Interviewer: The target is a DUF416 domain-containing protein from Alteromonadaceae, with this sequence: MAKQKLNTFARVRALEGWKAVAFSASLLERMIPNYALFCEVSEYEEPANLRSCLDLVWEAITSPKSKFNIGVQLEKVEVGTPDTQDFDTYGVYPAIDAAIGVAAVLNLLAGDDPQGAVVVSKLSQGSVEAYLLASEEADDDTVKSHPLMEFEIAVQDALLECVEQSSAPKEAAQQLKAIALEEGISNIGLAL

The starting binder is a nanobody, numbered sequentially rather than by an antibody scheme: EVQLVESGGGVVQPGGSLRLSCAASGFTLRRAKIYWYRQAAGIERELIASISLSGGTKYVDSVKGRFTISRDNSENTMYLQMNSLRAEDTGLYYCAALASVRLRPYKYWGQGTLVTVSS

Predicted structure:
Amino acid sequence: MAKQKLNTFARVRALEGWKAVAFSASLLERMIPNYALFCEVSEYEEPANLRSCLDLVWEAITSPKSKFNIGVQLEKVEVGTPDTQDFDTYGVYPAIDAAIGVAAVLNLLAGDDPQGAVVVSKLSQGSVEAYLLASEEADDDTVKSHPLMEFEIAVQDALLECVEQSSAPKEAAQQLKAIALEEGISNIGLAL
Amino acid sequence: EVQLVESGGGVVQPGGSLRLSCAASGFTLRRAKIYWYRQAAGIERELIASISLSGGTKYVDSVKGRFTISRDNSENTMYLQMNSLRAEDTGLYYCAALASVRLRPYKYWGQGTLVTVSS
């Protein structure tokens, strides 16, 4: 598993331009539902800023005339990121991971963090690993071979194949979203 | 309830061909990552071919160009076409699938089918 994670991250690091943004955004489609669930369960009054933000990211790469203030969106993400000290539910951790991921893709889009896609890739895998350990569905010896982790890696591989072979952002976005959401579960296995 | 059943193994001469089949029940192969593994005597099981969730195929170098993994979604069956067989291809061949069933991913394994390449 460690060798497989390194290979995945190397492929993600090689992505450039809109492809890096599209890969990141498609993974975040699987993570932002965790934030939405956390907000609903905990009555956290920061509405789906992550949903709106991710929609703007998609629009920025699929519509060349589209523009938005990335700094304003980064501030909204910061305000909308829950503090672990305020909540007892485990759900706060995948919610924070989703928020950090959205911030990473915003910085990637702005040109401020060229490693943003690797950050999102690692956050998604790390969120799955942490969930499996916390739920005791796996331990340190079994977590990397657990079917949910293998599924996460299989999804990232499929998204990489799609984006690596694509030449048109609009068509890629449709295919990437389909791959990301087809099974109706978030990265940690929550029903959408 | 969920099953993967291999068939098509047998004895074949070097240079020959063989087609393995793996029929799935209880889940849909269309939405799965699918695999063929092989295990020679005294050696760990080796992944030799896969089809990703997006349909891309991958092969280990030792079989690339000789073996073809495929899937027939209407028959819910995966295949391994093995051409130009060599003695070192002898072993027990397993199909496997990584699929979400009732909103939860599982990895399913077949029981294996034996391929013997000998003169």

What is the site like?

Designer: It is largely helical. Target residues P147, L148, F151, A154, V155, A158 and I185 form a nonpolar surface, accompanied by acidic E150, E161, E182 and E183. The nanobody meets it with its three binding loops, CDR1, CDR2 and CDR3. Every structure and outcome here is computed, with no laboratory measurement. Each variant is built on and compared with the best design so far, the baseline.

Interviewer: Should I prioritize K107R when choosing which binders to make?

Designer: No, predicted binding falls sharply. K107 in CDR3 forms a salt bridge with target E150, and with arginine there is no reliable bound structure. The charge is unchanged, so the size or geometry of arginine's tip may be the problem.

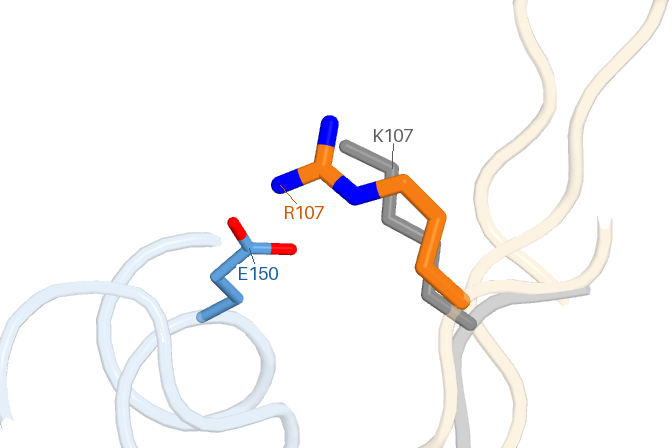
K107R is overlaid on the baseline pose near target E150, with the old side chain gray, the new one orange and the target blue. The close-ups each come from a single predicted structure, whose polar contacts are dashed; some don't hold up in repeat predictions, and the text doesn't count them.

Interviewer: How do G56K and R104Y together affect the thermodynamic favourability of binding?

Designer: It is predicted to drop steeply. In the baseline, the backbone of G56 in CDR2 hydrogen-bonds to target E161, and R104 in CDR3 pairs with target E137. The variant cannot be placed with confidence. Losing either glycine's backbone freedom or arginine's charge could be responsible.

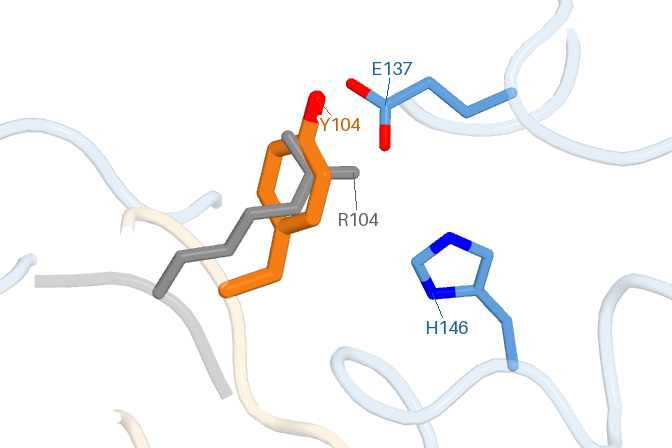
R104Y is overlaid on the baseline pose beside target E137 and H146.

Interviewer: L98H with S100N: keep or toss, binding-wise?

Designer: Toss; modelled binding is much worse. Within CDR3, L98 rests against target P147, E150 and F151, and S100 against target E183. No convincing complex emerges after the change. Histidine may be too polar for leucine's place, though the asparagine could contribute too.

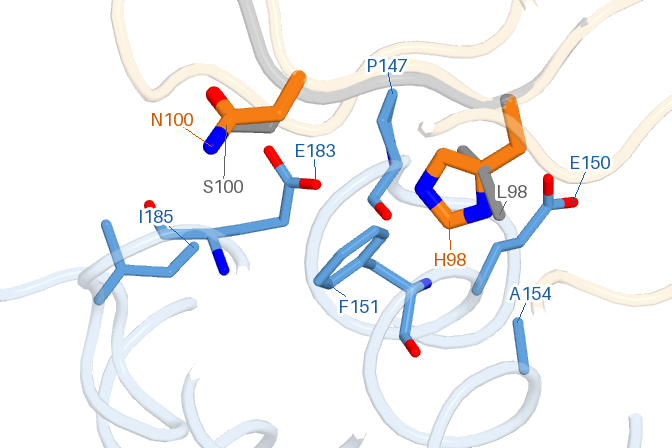
L98H and S100N are overlaid on the baseline pose among target P147, E150, F151 and E183.

Interviewer: Would Y106E hurt the binder's grip on the target?

Designer: No, it is expected to improve it greatly, and this becomes the baseline. Tyrosine and glutamate at this CDR3 position both only graze target P147, so the contacts don't explain the gain. An effect on the loop's shape is one possibility.

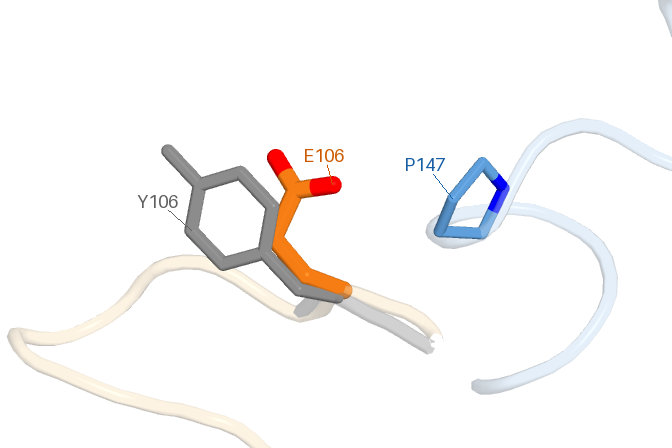
Y106E is shown beside target P147.

Interviewer: Rate K33F, G56N, S100I and E106Y together as positive, negative or null for affinity.

Designer: Strongly negative, by prediction. K33 in CDR1 only brushes target Q4 and A154, while binder G56 bonds to target E161 and binder S100 meets target E183. The variant's placement is uncertain. Restoring tyrosine at 106 undoes the previous replacement, a plausible cause, but the others could add to the damage.

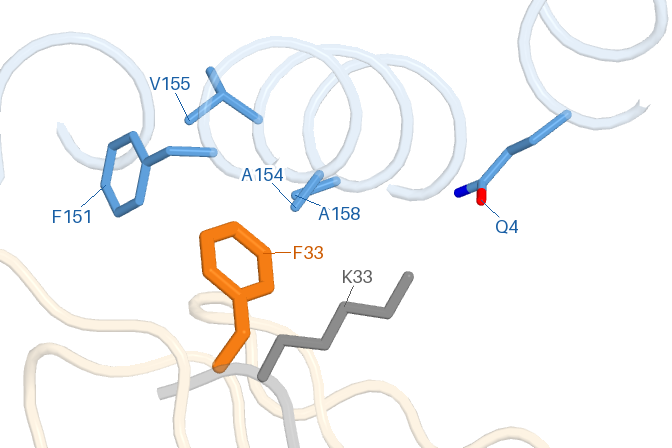
K33F is shown with target Q4, F151, A154, V155 and A158.

Interviewer: Evaluate L98D against the baseline.

Designer: It probably underperforms by a wide margin. The binder's leucine covers target P147, E150 and F151, whereas aspartate yields no dependable pose. A short, charged side chain would likely sacrifice nonpolar packing and repel target E150.

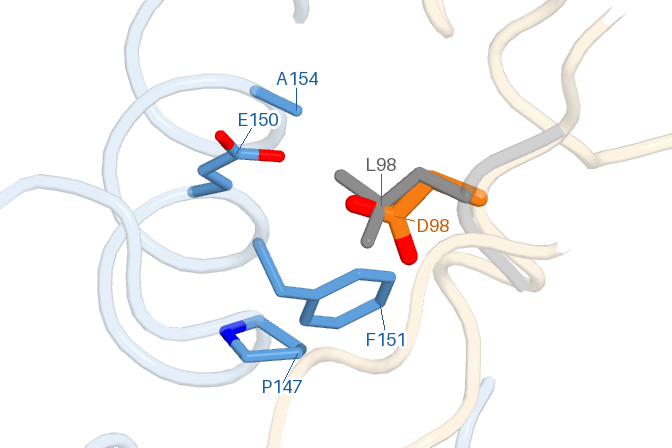
L98D is overlaid on the baseline pose against target P147, E150, F151 and A154.

Interviewer: Should I prioritize T28A with L103G?

Designer: Yes, predicted binding rises, and both carry forward. Position 28 in CDR1 has no lasting target contact before or after. In CDR3, L103 leans on target I185, while glycine only skims target I185 and G189. Reduced contact doesn't explain an improvement. Glycine might let the loop settle more easily, but neither replacement can be credited alone.

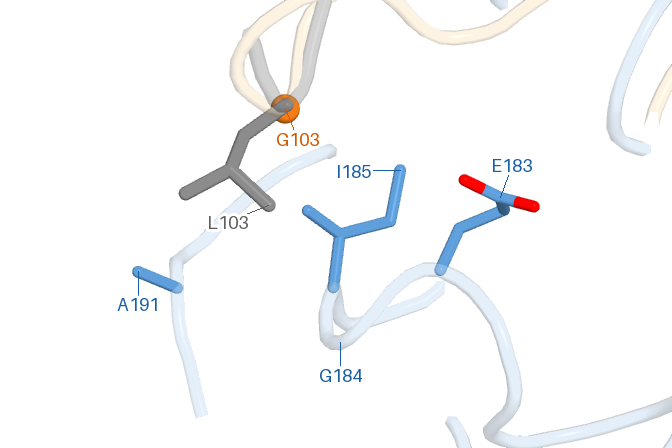
L103G is shown near target E183, G184, I185 and A191.

Interviewer: What happens to the favourability of binding with K33N, G56L, L98I and R104K?

Designer: It goes far down in the prediction, leaving no trustworthy arrangement. Binder K33 has just a glancing contact with target A154, but binder G56, L98 and R104 engage target E161, the F151 patch and E137, respectively. Even the conservative replacements alter shape or reach, and the blame cannot be divided.

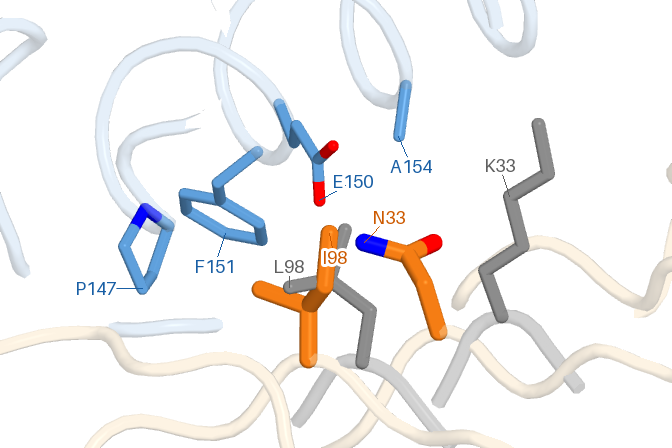
L98I and K33N are shown with target P147, E150, F151 and A154.

Interviewer: K58Y plus K107Y: keep or toss?

Designer: Toss; computed binding worsens greatly. K58 in CDR2 pairs with target D157 while lying near the like-charged target R11, and binder K107 pairs with target E150. Tyrosines can form neither salt bridge, and the variant has no clear docking position. The earlier K107R result makes position 107 a reasonable suspect.

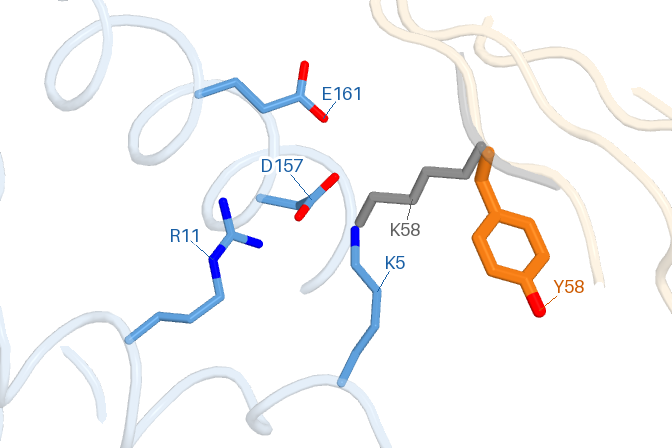
K58Y is overlaid on the baseline pose near target K5, R11, D157 and E161.

Interviewer: Would L98F with K107E hurt the grip?

Designer: Yes, it is predicted to weaken severely, with no credible complex to inspect. Binder L98 and K107 both contact target E150 in the baseline. Glutamate would turn an attraction into a repulsion, and phenylalanine may be too bulky for leucine's space. Either could suffice.

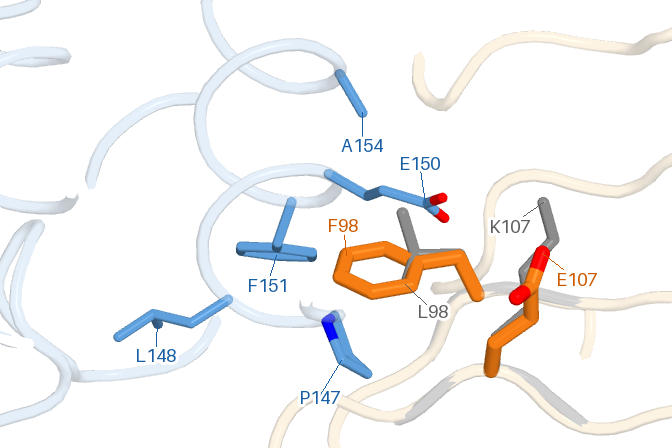
L98F and K107E are overlaid on the baseline pose beside target P147, E150 and F151.

Interviewer: How would you rate S54L, T57P, K58E and S100V together for affinity?

Designer: Positive in the prediction, and all four join the baseline. In CDR2, S54 touches target A158 and hydrogen-bonds to E161. Leucine trades that bond for broader packing against target A158, E161, C162 and I179. In CDR3, V100 keeps serine's contact with target E183 and adds F151 and I185. Both plausibly help by burying nonpolar surface, though neither is isolated.

Binder position 57 makes no steady contact either way. K58E gives up the salt bridge to target D157 but removes a positive charge near target R11. Elsewhere, binder R31 loses its hydrogen bond to the backbone of target E182, and binder R104 its bridge to target E137, so those polar links appear dispensable in this setting.

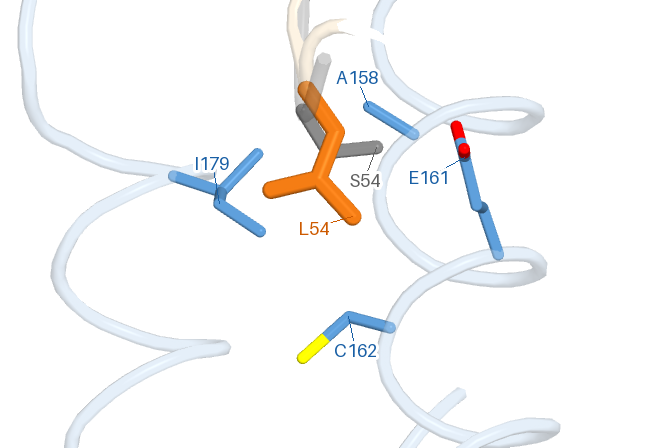
S54L is shown with target A158, E161, C162 and I179.

Interviewer: How does R31Y compare with that baseline?

Designer: It probably falls far short. R31 in CDR1 still lies against target E182 and forms a salt bridge with E183. With tyrosine, the binding mode is unresolved. A neutral ring seems a poor substitute for a flexible, positive side chain beside these acids.

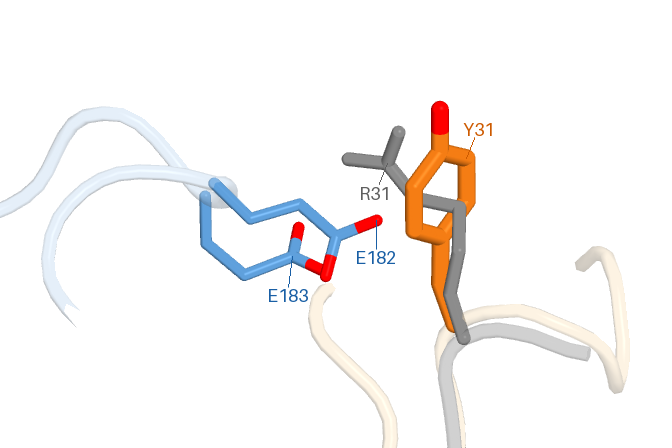
R31Y is overlaid on the baseline pose next to target E182 and E183.

Interviewer: Does a variant with Y35R, L53I, P105L and E106L deserve priority?

Designer: No, expected binding drops heavily, and its contacts cannot be read reliably. In the baseline, L53 in CDR2 sits on target F151, A154 and V155, and P105 in CDR3 on target P147, L148, F151 and I185. Binder Y35 and E106 only brush target E150 and P147, respectively. Disturbed packing around target F151 is plausible, as is a cost from losing the glutamate.

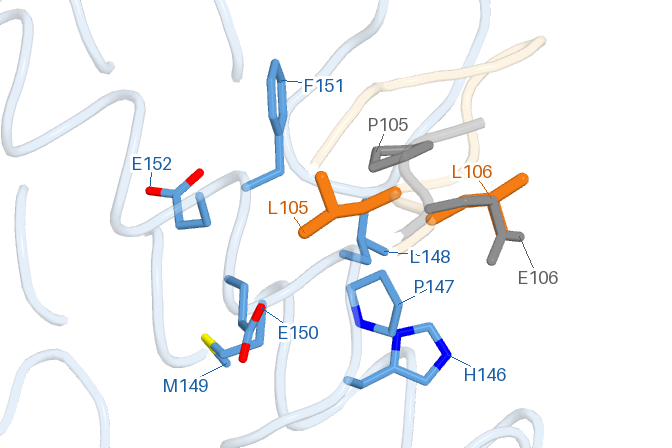
P105L and E106L are overlaid on the baseline pose along target H146 through E152.

Interviewer: How does P105I alone affect the favourability of binding?

Designer: The computed favourability falls a long way. The binder's proline nestles among target P147, L148, F151 and I185, and isoleucine gives no well-defined fit. Being nonpolar is apparently not enough: the compact ring, or its restraint on the CDR3 backbone, may matter.

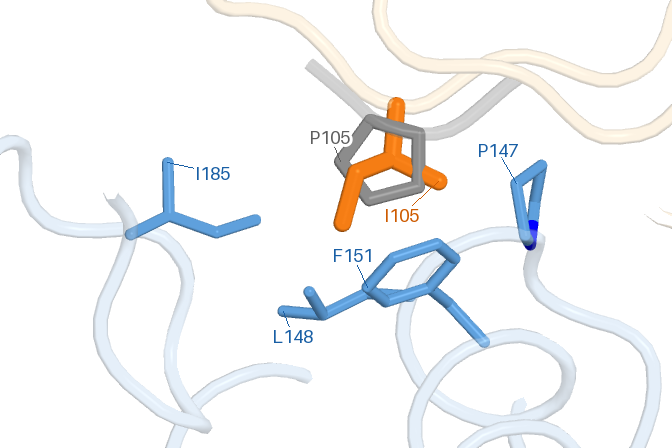
P105I is shown among target P147, L148, F151 and I185.

Interviewer: Keep or toss K33T with L54N?

Designer: Toss; predicted binding is far poorer. Binder position 33 grazes target A154 before and after. Asparagine at 54 retains target A158 and I179 but loses leucine's contacts with E161 and C162. Nearby, binder S52 loses its hydrogen bond to target E161, and binder L53 its contact with target F151. This suggests L54 helps seat CDR2, although K33T may share the blame.

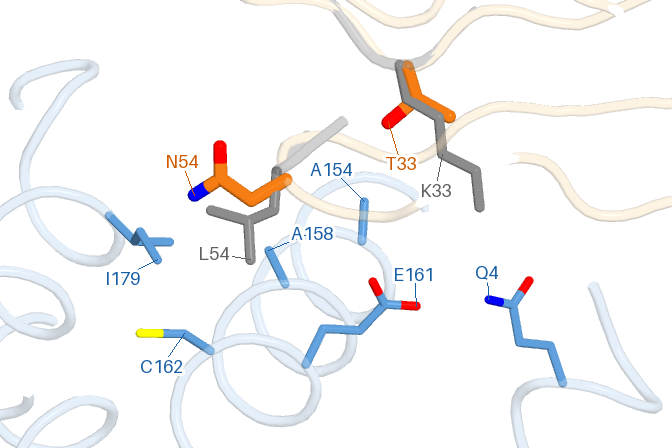
L54N and K33T are shown with target A154, A158, E161, C162 and I179.

Interviewer: Would R31G with E106K loosen the binder's hold?

Designer: Yes, drastically, according to the prediction, which finds no secure placement. Glycine removes the side chain that meets target E182 and E183. Binder E106 scarcely contacts target P147, but lysine reverses the charge at a position already seen to be sensitive. Both could be costly.

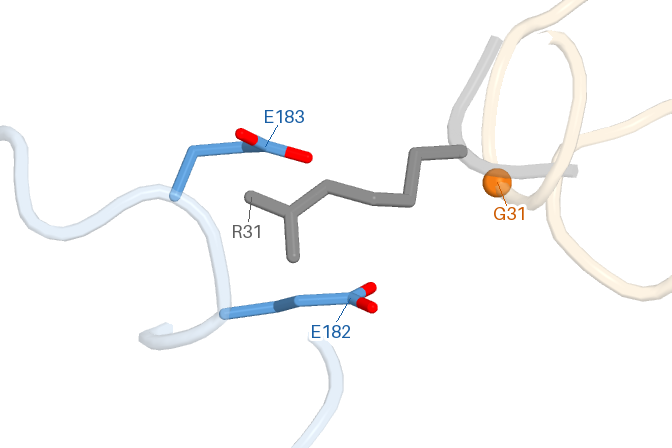
R31G is overlaid on the baseline pose beside target E182 and E183.

Interviewer: Is L98K positive, negative or null for affinity?

Designer: Very negative, as modelled, so the baseline stands. Leucine's packing against target P147, E150 and F151 gives way to an uncertain pose. Lysine could in principle pair with target E150, but burying its charge and losing leucine's shape probably cost more.

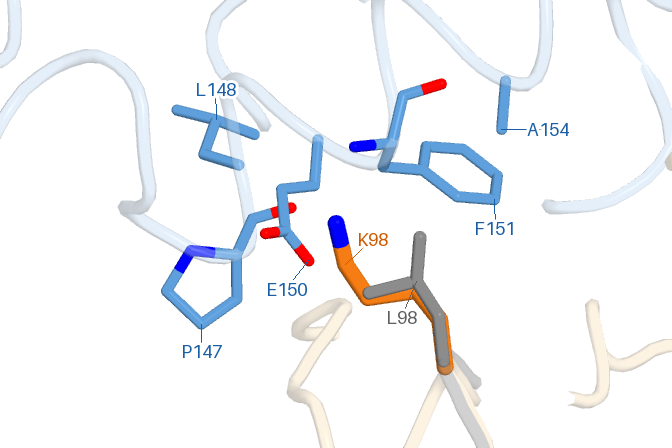
L98K is overlaid on the baseline pose near target P147, E150 and F151.

Interviewer: Which design ranks highest overall?

Designer: The one carrying T28A, S54L, T57P, K58E, S100V, L103G and Y106E. It ranks far above the start, with a confidently predicted interface. Its sequence is: EVQLVESGGGVVQPGGSLRLSCAASGFALRRAKIYWYRQAAGIERELIASISLLGGPEYVDSVKGRFTISRDNSENTMYLQMNSLRAEDTGLYYCAALAVVRGRPEKYWGQGTLVTVSS

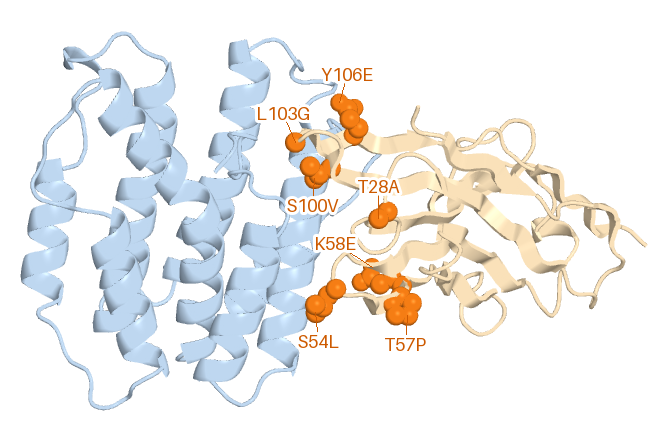
The final complex shows the target in pale blue and the binder in pale orange, with side chains that differ from the start as orange spheres.

Interviewer: What does this target want from a binder?

Designer: The predictions favor closely fitting nonpolar side chains around target F151, supplied by binder L53, L98, V100 and P105, with binder L54 extending the packing toward target C162 and I179. They also favor partners for the nearby acids: binder R31 for target E183, binder K107 for target E150, and binder S52 and the G56 backbone for target E161. Glutamate is preferred to tyrosine at binder position 106 despite minimal contact. Support for L54, V100 and G103 comes only from combined replacements.

They argue against a charge of either sign at binder position 98, tyrosine at 31, isoleucine at 105 and even arginine at 107. Every variant replacing G56 also fares badly, though always alongside other changes. At these positions, shape appears to matter along with charge and polarity.